Engineer: The target is TPM domain-containing protein, a bacterial protein.
Target sequence: MQPSDFFSTEQKDQILDAIRQAELNTSGEIRIHLDKHCKGDVMDRAAYLFEKLGMHKTNLRNGVLFYLAIDDHTFAILGDAGINAVVGDDYWDNIKDVMAERFREGDFAGGLSRAIMMAGEQLKQHFPYSPDDVNELPDEISFGESSKKS
Starting binder, a 93-residue minibinder: MELEELEELFDKLLSKLPFIIVYNLDPPDDPEAEEFYEYQRKISKILGKFLERRREARENGDTSEESRKYFREQYKFLIEEIKAFLKYRKKRR

Folding the sequences together gives this model.
Amino acid sequence: MQPSDFFSTEQKDQILDAIRQAELNTSGEIRIHLDKHCKGDVMDRAAYLFEKLGMHKTNLRNGVLFYLAIDDHTFAILGDAGINAVVGDDYWDNIKDVMAERFREGDFAGGLSRAIMMAGEQLKQHFPYSPDDVNELPDEISFGESSKKS
Amino acid sequence: MELEELEELFDKLLSKLPFIIVYNLDPPDDPEAEEFYEYQRKISKILGKFLERRREARENGDTSEESRKYFREQYKFLIEEIKAFLKYRKKRR
């Protein structure tokens, strides 16, 4: 199964709508990256993706990346320093617990959507939307490359 | 080292390091790595608060000697922490 096939069209729309809603009133950016497998260290992969997607380039350092390696049952939540400075110590653990509960039930799209909305609430509170803001980052969902090309 | 030189070095290093909080459903059983990343999460909070204060000082035109002393010391501290994180990540390759 390719990473792009993990979610149905309906599930992708659910996730994209959650991102759109979460970003509506904030200058923060939220992105999702899906891999089938995570080779090597999760921290190295996550840091590479965060940089490759340009997420460190927000003026307020308020990007949030949700990373999943579906077949490895591994996920990570990556928040830049700006958002990390304003959230409480338990905040990321709370998001983790919500995602883990839904993921145990096999509801990956629902778990992601809820986590995205939780991140959006903090982004809205601490980094309110500016009418002059533009989308600073590329696609909202990205997929790991496959070796299907010859 | 002059404040302006520290600022330039800091910005160069910062552009290469997205300070990241990583939460894993099934984290590896590696106590030294866990302790290191817990410390880096603390540094990330300090970095974020520093960036907010720097932004405010720039908006207010604060060039006071007290502010310059604060920024010089924080740059020195954060530059070393960023270097340590980059060195640790390189070793894990």
What do the verdicts in this discussion rest on?

Analyst: On computation alone: both the structures and the binding labels come from modelling, and nothing here is measured.

Engineer: Trial 1 is N24L, on the binder's first strand. Can this substitution be regarded as beneficial for engagement of the target?

Analyst: No, it is predicted to be detrimental, ranking below the starting design, which stays the current lead. N24 only grazes the target's V42, T74 and F75. With L24, the model can't settle on a way for the binder to sit. Leucine gives up asparagine's polarity, which may matter beside T74, but such light contacts don't really explain the result.

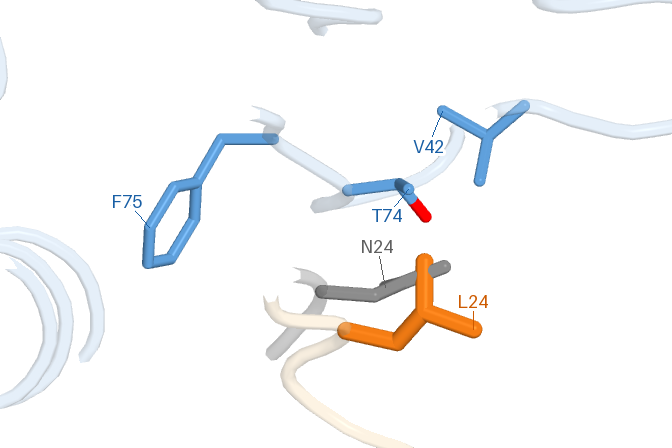
Close-up of N24L, with the old side chain gray, the new one orange and the target's V42, T74 and F75 blue. Each close-up shows one of several predicted models, with close polar atoms joined by dashes; the discussion ignores those that don't recur across predictions.

Engineer: Trial 2 is G48V, in the binder's second helix. Does it favour binding or disfavour it?

Analyst: Disfavours it, by prediction; the variant ranks worse and the lead is unchanged. G48 lightly touches the target's A81, G82 and A85, all small residues. V48 leaves the model without a reliable placement. The likely reason is size: glycine has no side chain, and valine's extra bulk may not fit here.

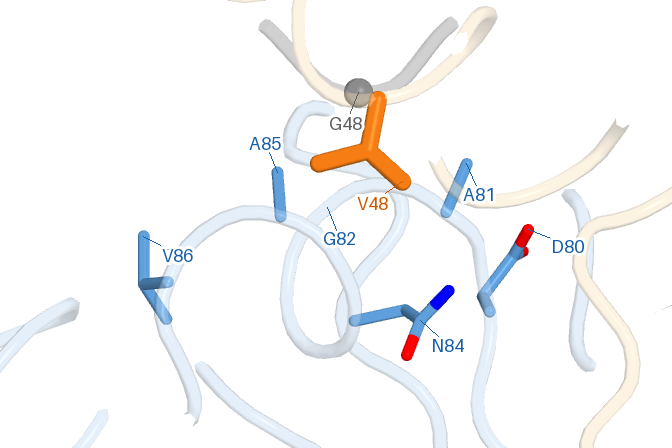
Close-up of G48V, laid onto the earlier design's pose, with the target's D80, A81, G82, N84, A85 and V86.

Engineer: Trial 3 is P18S, in the loop before the first strand. What's its effect on binding to the target?

Analyst: Negative, as predicted: it ranks worse and isn't carried forward. P18 rests against the target's F50 and H56. Once serine replaces it, no dependable pose emerges. Serine is smaller and polar, so it probably offers less to an aromatic surface.

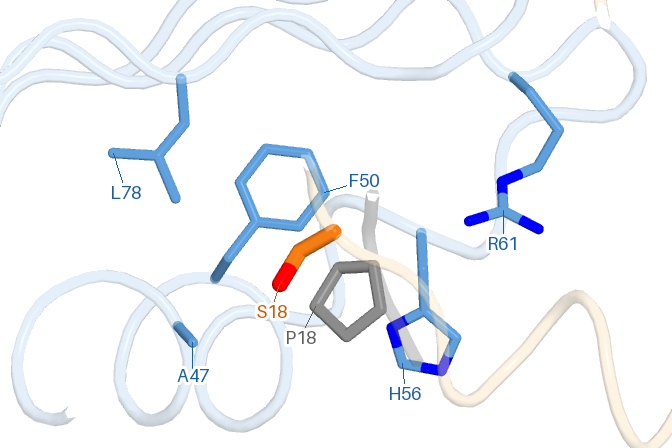
Close-up of P18S, with the target's A47, F50, H56, R61 and L78.

Engineer: Trial 4, G48F, returns to the glycine in the second helix, this time with a large aromatic ring. Can it be regarded as beneficial?

Analyst: No, it is predicted to be detrimental, and by a wide margin. The current lead keeps G48 with its light touches on the target's A81, G82 and A85. F48 yields no trustworthy pose. Phenylalanine is bulkier than valine and ranks far worse rather than just worse, which fits the idea that space is short here.

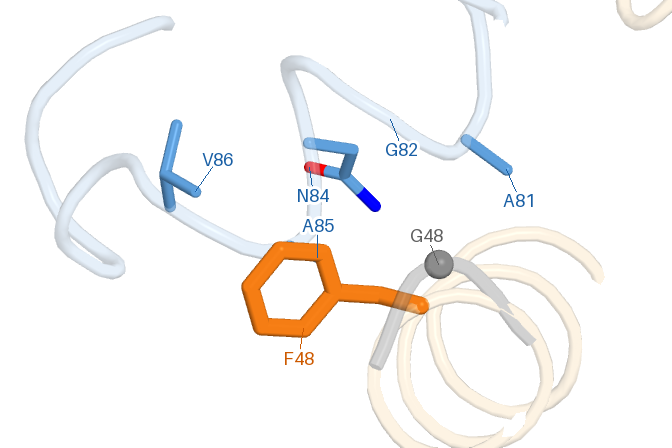
Close-up of G48F, laid onto the earlier design's pose, with the target's A81, G82, N84, A85 and V86.

Engineer: Trial 5 is I20L, on the first strand. Does swapping one greasy side chain for another favour binding or disfavour it?

Analyst: Disfavours it, the model says; the variant ranks worse and is dropped. I20 packs against the target's A47 and L78, while L20 comes without a pose worth trusting. Size and greasiness barely change, so the difference in side-chain shape may be what counts. The contacts can't confirm that.

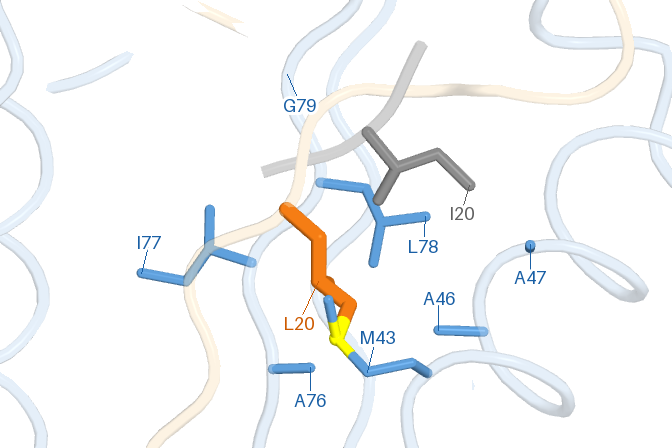
Close-up of I20L, with the target's M43, A46, A47, A76, I77, L78 and G79.

Engineer: Trial 6 is K16R, in the first helix, with positive charge on both sides of the swap. What's its effect on binding?

Analyst: Positive, by prediction. It ranks better than the starting design and becomes the current lead. K16 lightly touches the target's E51; R16 does the same and also brushes A47. The whole pose shifts: L14 gains a backbone hydrogen bond to R61, S15 packs on H56 and P18 reaches L78, while I21 and Y23 give up contacts with W92. Either side chain suits acidic E51, so the gain may come from the resettled pose rather than from charge.

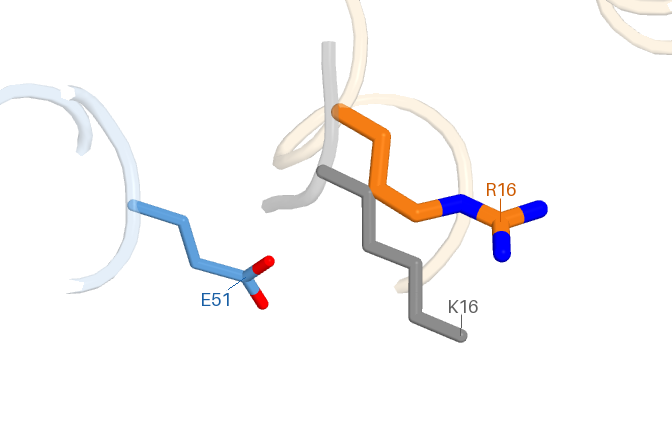
Close-up of K16R, with the old binder laid onto the new pose and the target's E51.

Engineer: Trial 7 is I21Q, on the first strand and built on the K16R lead. Can it be regarded as beneficial for engagement of the target?

Analyst: No, it is predicted to be detrimental; it ranks worse and the lead holds. I21 packs on the target's I77, D93 and K96, and its backbone pairs with I77. Q21 keeps the backbone pairing but packs only on W92. R41 also loses its salt bridge with D93. Glutamine is polar, which probably suits this partly greasy spot less well.

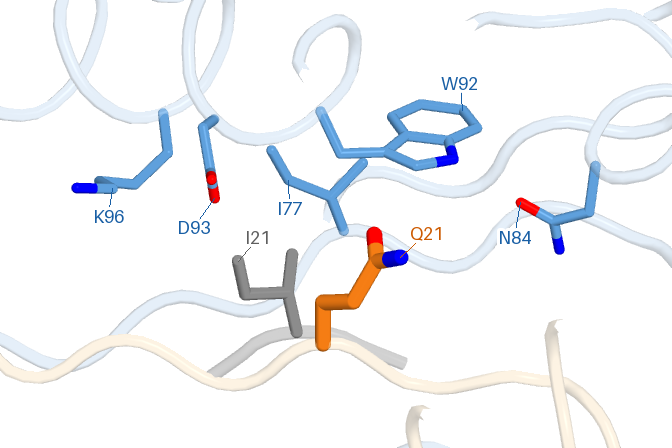
Close-up of I21Q, with the target's I77, N84, W92, D93 and K96.

Engineer: Trial 8 is R41H, in the second helix. Does it favour binding or disfavour it?

Analyst: Disfavours it, on the model's reckoning; the variant ranks worse and R41 stays. In the lead, R41 packs on the target's D89 and forms a salt bridge with D93. H41 still packs on D89 and gains a hydrogen bond to it, but the salt bridge is gone. Histidine is shorter and usually carries less positive charge, a plausible handicap between two acids.

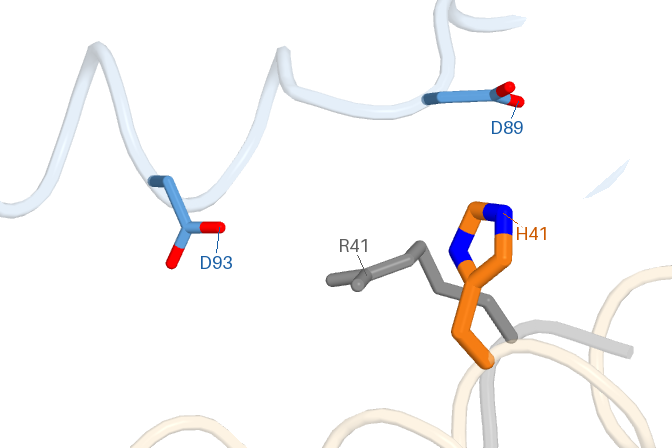
Close-up of R41H, with the target's D89 and D93.

Engineer: Trial 9 is Y23T, on the first strand. What's the effect?

Analyst: Negative, and predicted to be strongly so; the lead is untouched. Y23 packs on the target's F75, K96, A100 and R104, hydrogen-bonds to R104, and pairs through its backbone with F75. T23 leaves the binder's placement unresolved. Threonine is far smaller and has no ring, so it probably can't cover the same ground.

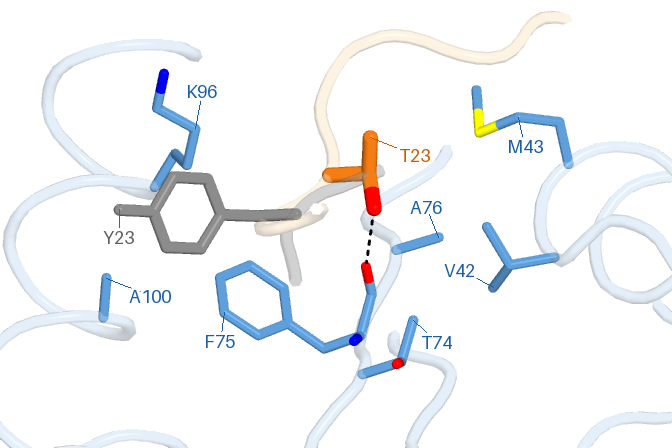
Close-up of Y23T, with the target's V42, M43, T74, F75, A76, K96 and A100.

Engineer: Trial 10 is P18Y, which goes larger where P18S went smaller. Can it be regarded as beneficial?

Analyst: No, it is predicted to be clearly detrimental, ranking far below the lead. P18 now packs on the target's F50 and L78. Y18 gives no pose to rely on. Tyrosine is greasy enough for such neighbours but much bulkier, so compactness may matter here as well as low polarity.

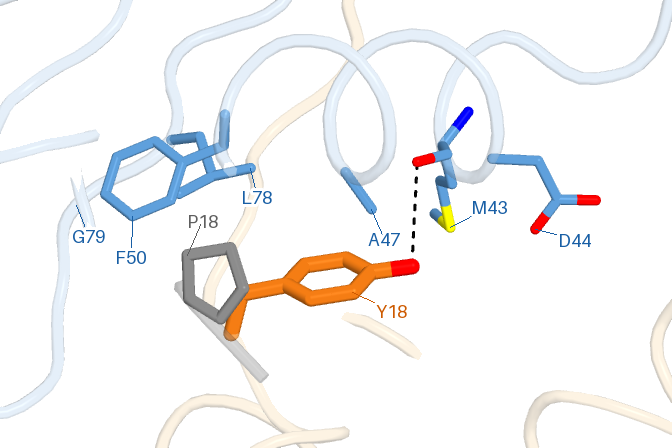
Close-up of P18Y, with the target's M43, D44, A47, F50, L78 and G79.

Engineer: Trial 11 is L51D, in the second helix, putting an acid in place of a greasy residue. Does it favour binding or disfavour it?

Analyst: Favours it, and strongly, by prediction; this variant becomes the current lead. The binder's L51 packs on the target's R61, whereas D51 only grazes it. Elsewhere, R16 gains a salt bridge with the target's E51 and packs on Y48, and S15 packs on E51. In exchange, L25 lets go of A100 and F103, and D26 loses a hydrogen bond to H73. An acid near an arginine is a favourable pairing of charges, which may help, though no direct salt bridge appears.

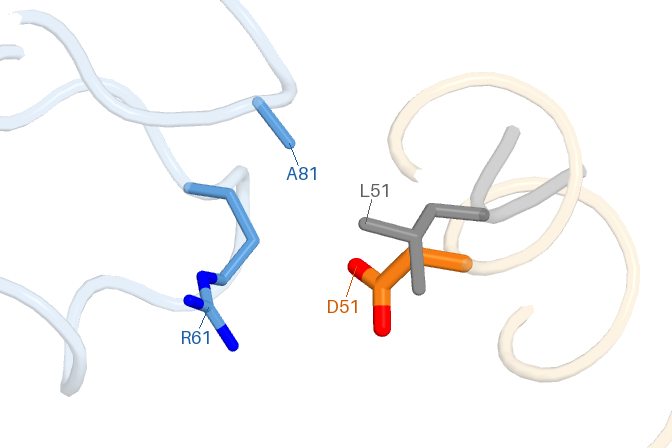
Close-up of L51D, with the target's R61 and A81.

Engineer: Trial 12 is I21N, a second polar swap at that strand position, now on the L51D lead. What's its effect?

Analyst: Negative, with a large predicted drop, so I21 is kept. It packs on the target's I77, W92, D93 and K96, with backbone pairing to I77. N21 brings no settled pose. Asparagine is polar like glutamine and shorter, and both fall behind isoleucine, so a greasy side chain seems to be preferred.

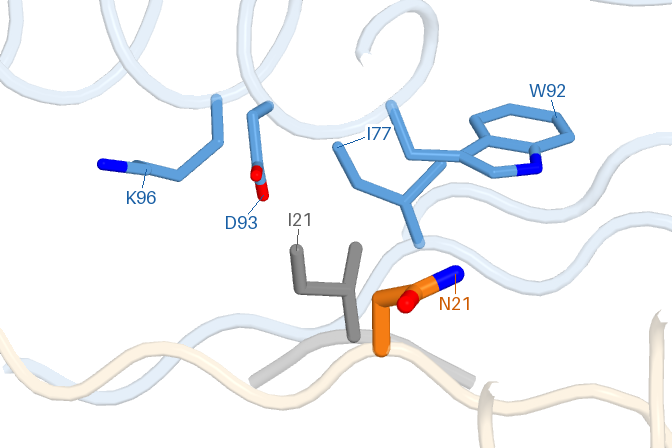
Close-up of I21N, with the target's I77, W92, D93 and K96.

Engineer: Trial 13 is L25S, in the loop after the first strand. Can it be regarded as beneficial?

Analyst: No, it is predicted to be detrimental by a wide margin, and the lead stands. L25 packs on the target's H73 and R104 and pairs with H73 backbone to backbone. S25 loses the packing, keeping only a hydrogen bond from its side chain to H73's backbone. Serine is probably too small to replace leucine's cover.

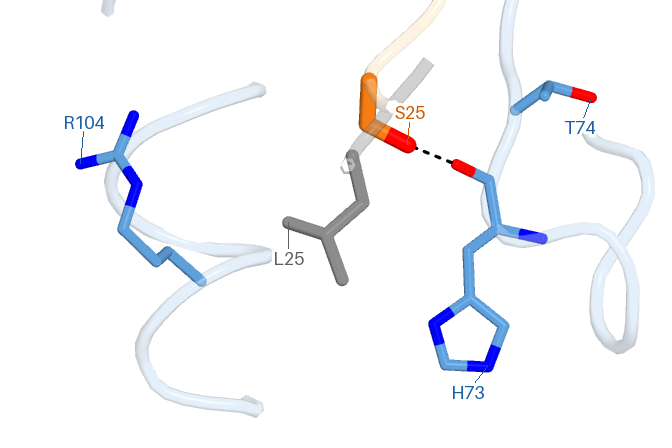
Close-up of L25S, with the target's H73, T74 and R104.

Engineer: Trial 14 is R55K, in the second helix, with the charge preserved. Does it favour binding or disfavour it?

Analyst: Disfavours it, and heavily, according to the prediction; R55 remains. Its side chain hydrogen-bonds to the backbone of the target's N59. K55 loses that bond and merely skims L60 and G82. Since the charge is the same, arginine's greater capacity for hydrogen bonding is the likelier difference.

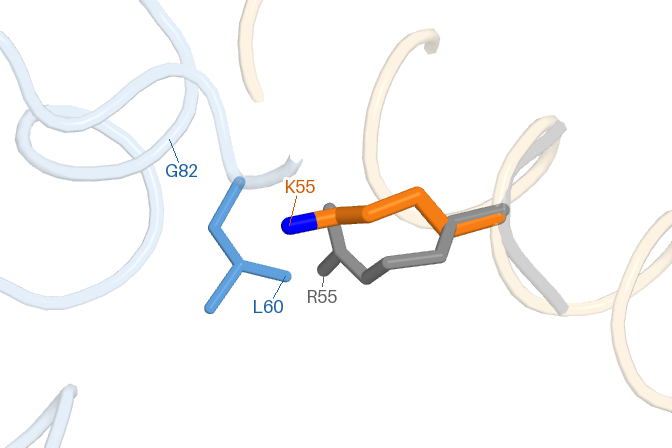
Close-up of R55K, with the old binder laid onto the new pose and the target's L60 and G82.

Engineer: Trial 15 is K45E, also in the second helix, reversing the charge. What's its effect?

Analyst: Negative, and markedly so in the predictions; the lead doesn't change. K45 has light contacts with the target's N84, A85, V87 and D89. E45 sets a negative charge close to D89, which is also negative. Repulsion between them is a reasonable explanation.

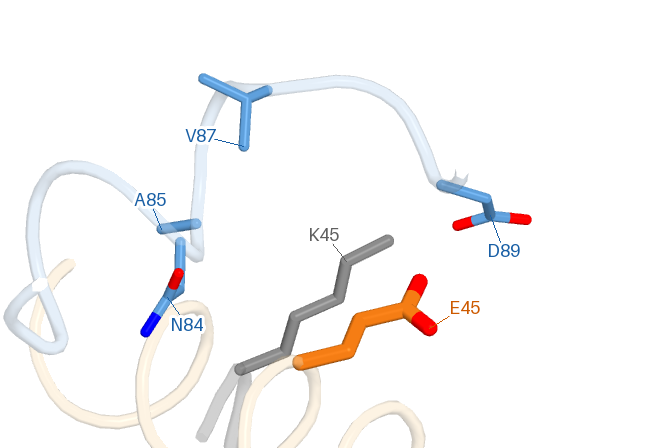
Close-up of K45E, with the target's N84, A85, V87 and D89.

Engineer: Trial 16 is Y37R, in the second helix. Can it be regarded as beneficial for engagement of the target?

Analyst: No, it is predicted to be highly detrimental, and it isn't carried forward. Y37 packs on the target's M43, while R37 finds no lasting partner. S44 does gain a hydrogen bond to N84, but S15 and R16 lose packing on E51. Arginine's charge probably suits greasy M43 less well than an aromatic ring does.

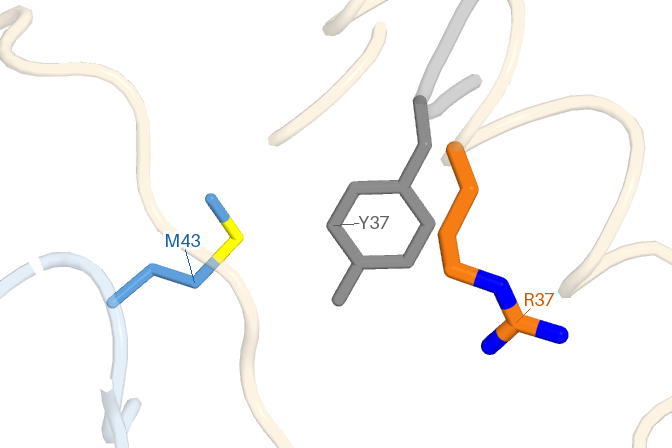
Close-up of Y37R, with the target's M43.

Engineer: Which design finishes as the best?

Analyst: The lead from trial 11, which is the starting design plus K16R/L51D. It is predicted to rank far above the start.
Final design: MELEELEELFDKLLSRLPFIIVYNLDPPDDPEAEEFYEYQRKISKILGKFDERRREARENGDTSEESRKYFREQYKFLIEEIKAFLKYRKKRR

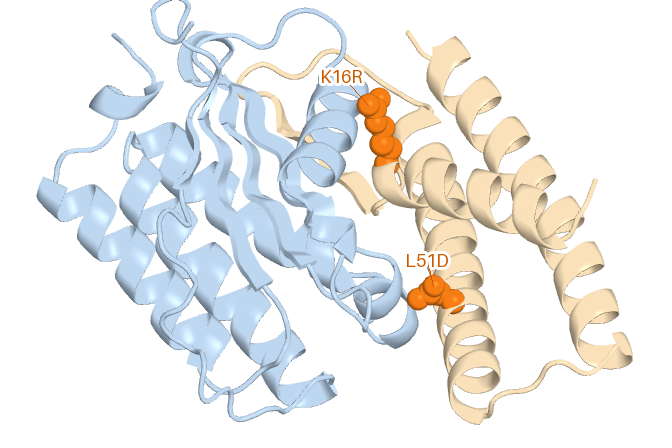
The whole final complex, with the target pale blue, the binder pale orange and the side chains that differ from the start shown as orange spheres.

Engineer: So what does this target want from a binder?

Analyst: The predictions favor a first strand that pairs with the target's own strand and keeps its side chains: isoleucine at 20 and 21, and tyrosine at 23, which covers F75, K96 and A100 and bonds to R104. Polar swaps at 21 and a small one at 23 are best avoided. Even leucine falls short at 20, and at 24 it does worse than asparagine. Next to the strand, position 18 favors compact proline over serine or tyrosine, and position 25 favors leucine over serine.

On the second helix, the predictions favor Y37 against M43, a bare glycine at 48, and positive charge at 41 and 45, facing D89. Position 55 wants arginine specifically, since lysine loses the bond to N59. R16 suits the target's E51, and D51 sits acceptably near R61. Each of those two ranks above the residue it replaces, but D51 is tried only with R16 already present, and the reasons for both gains remain inferences.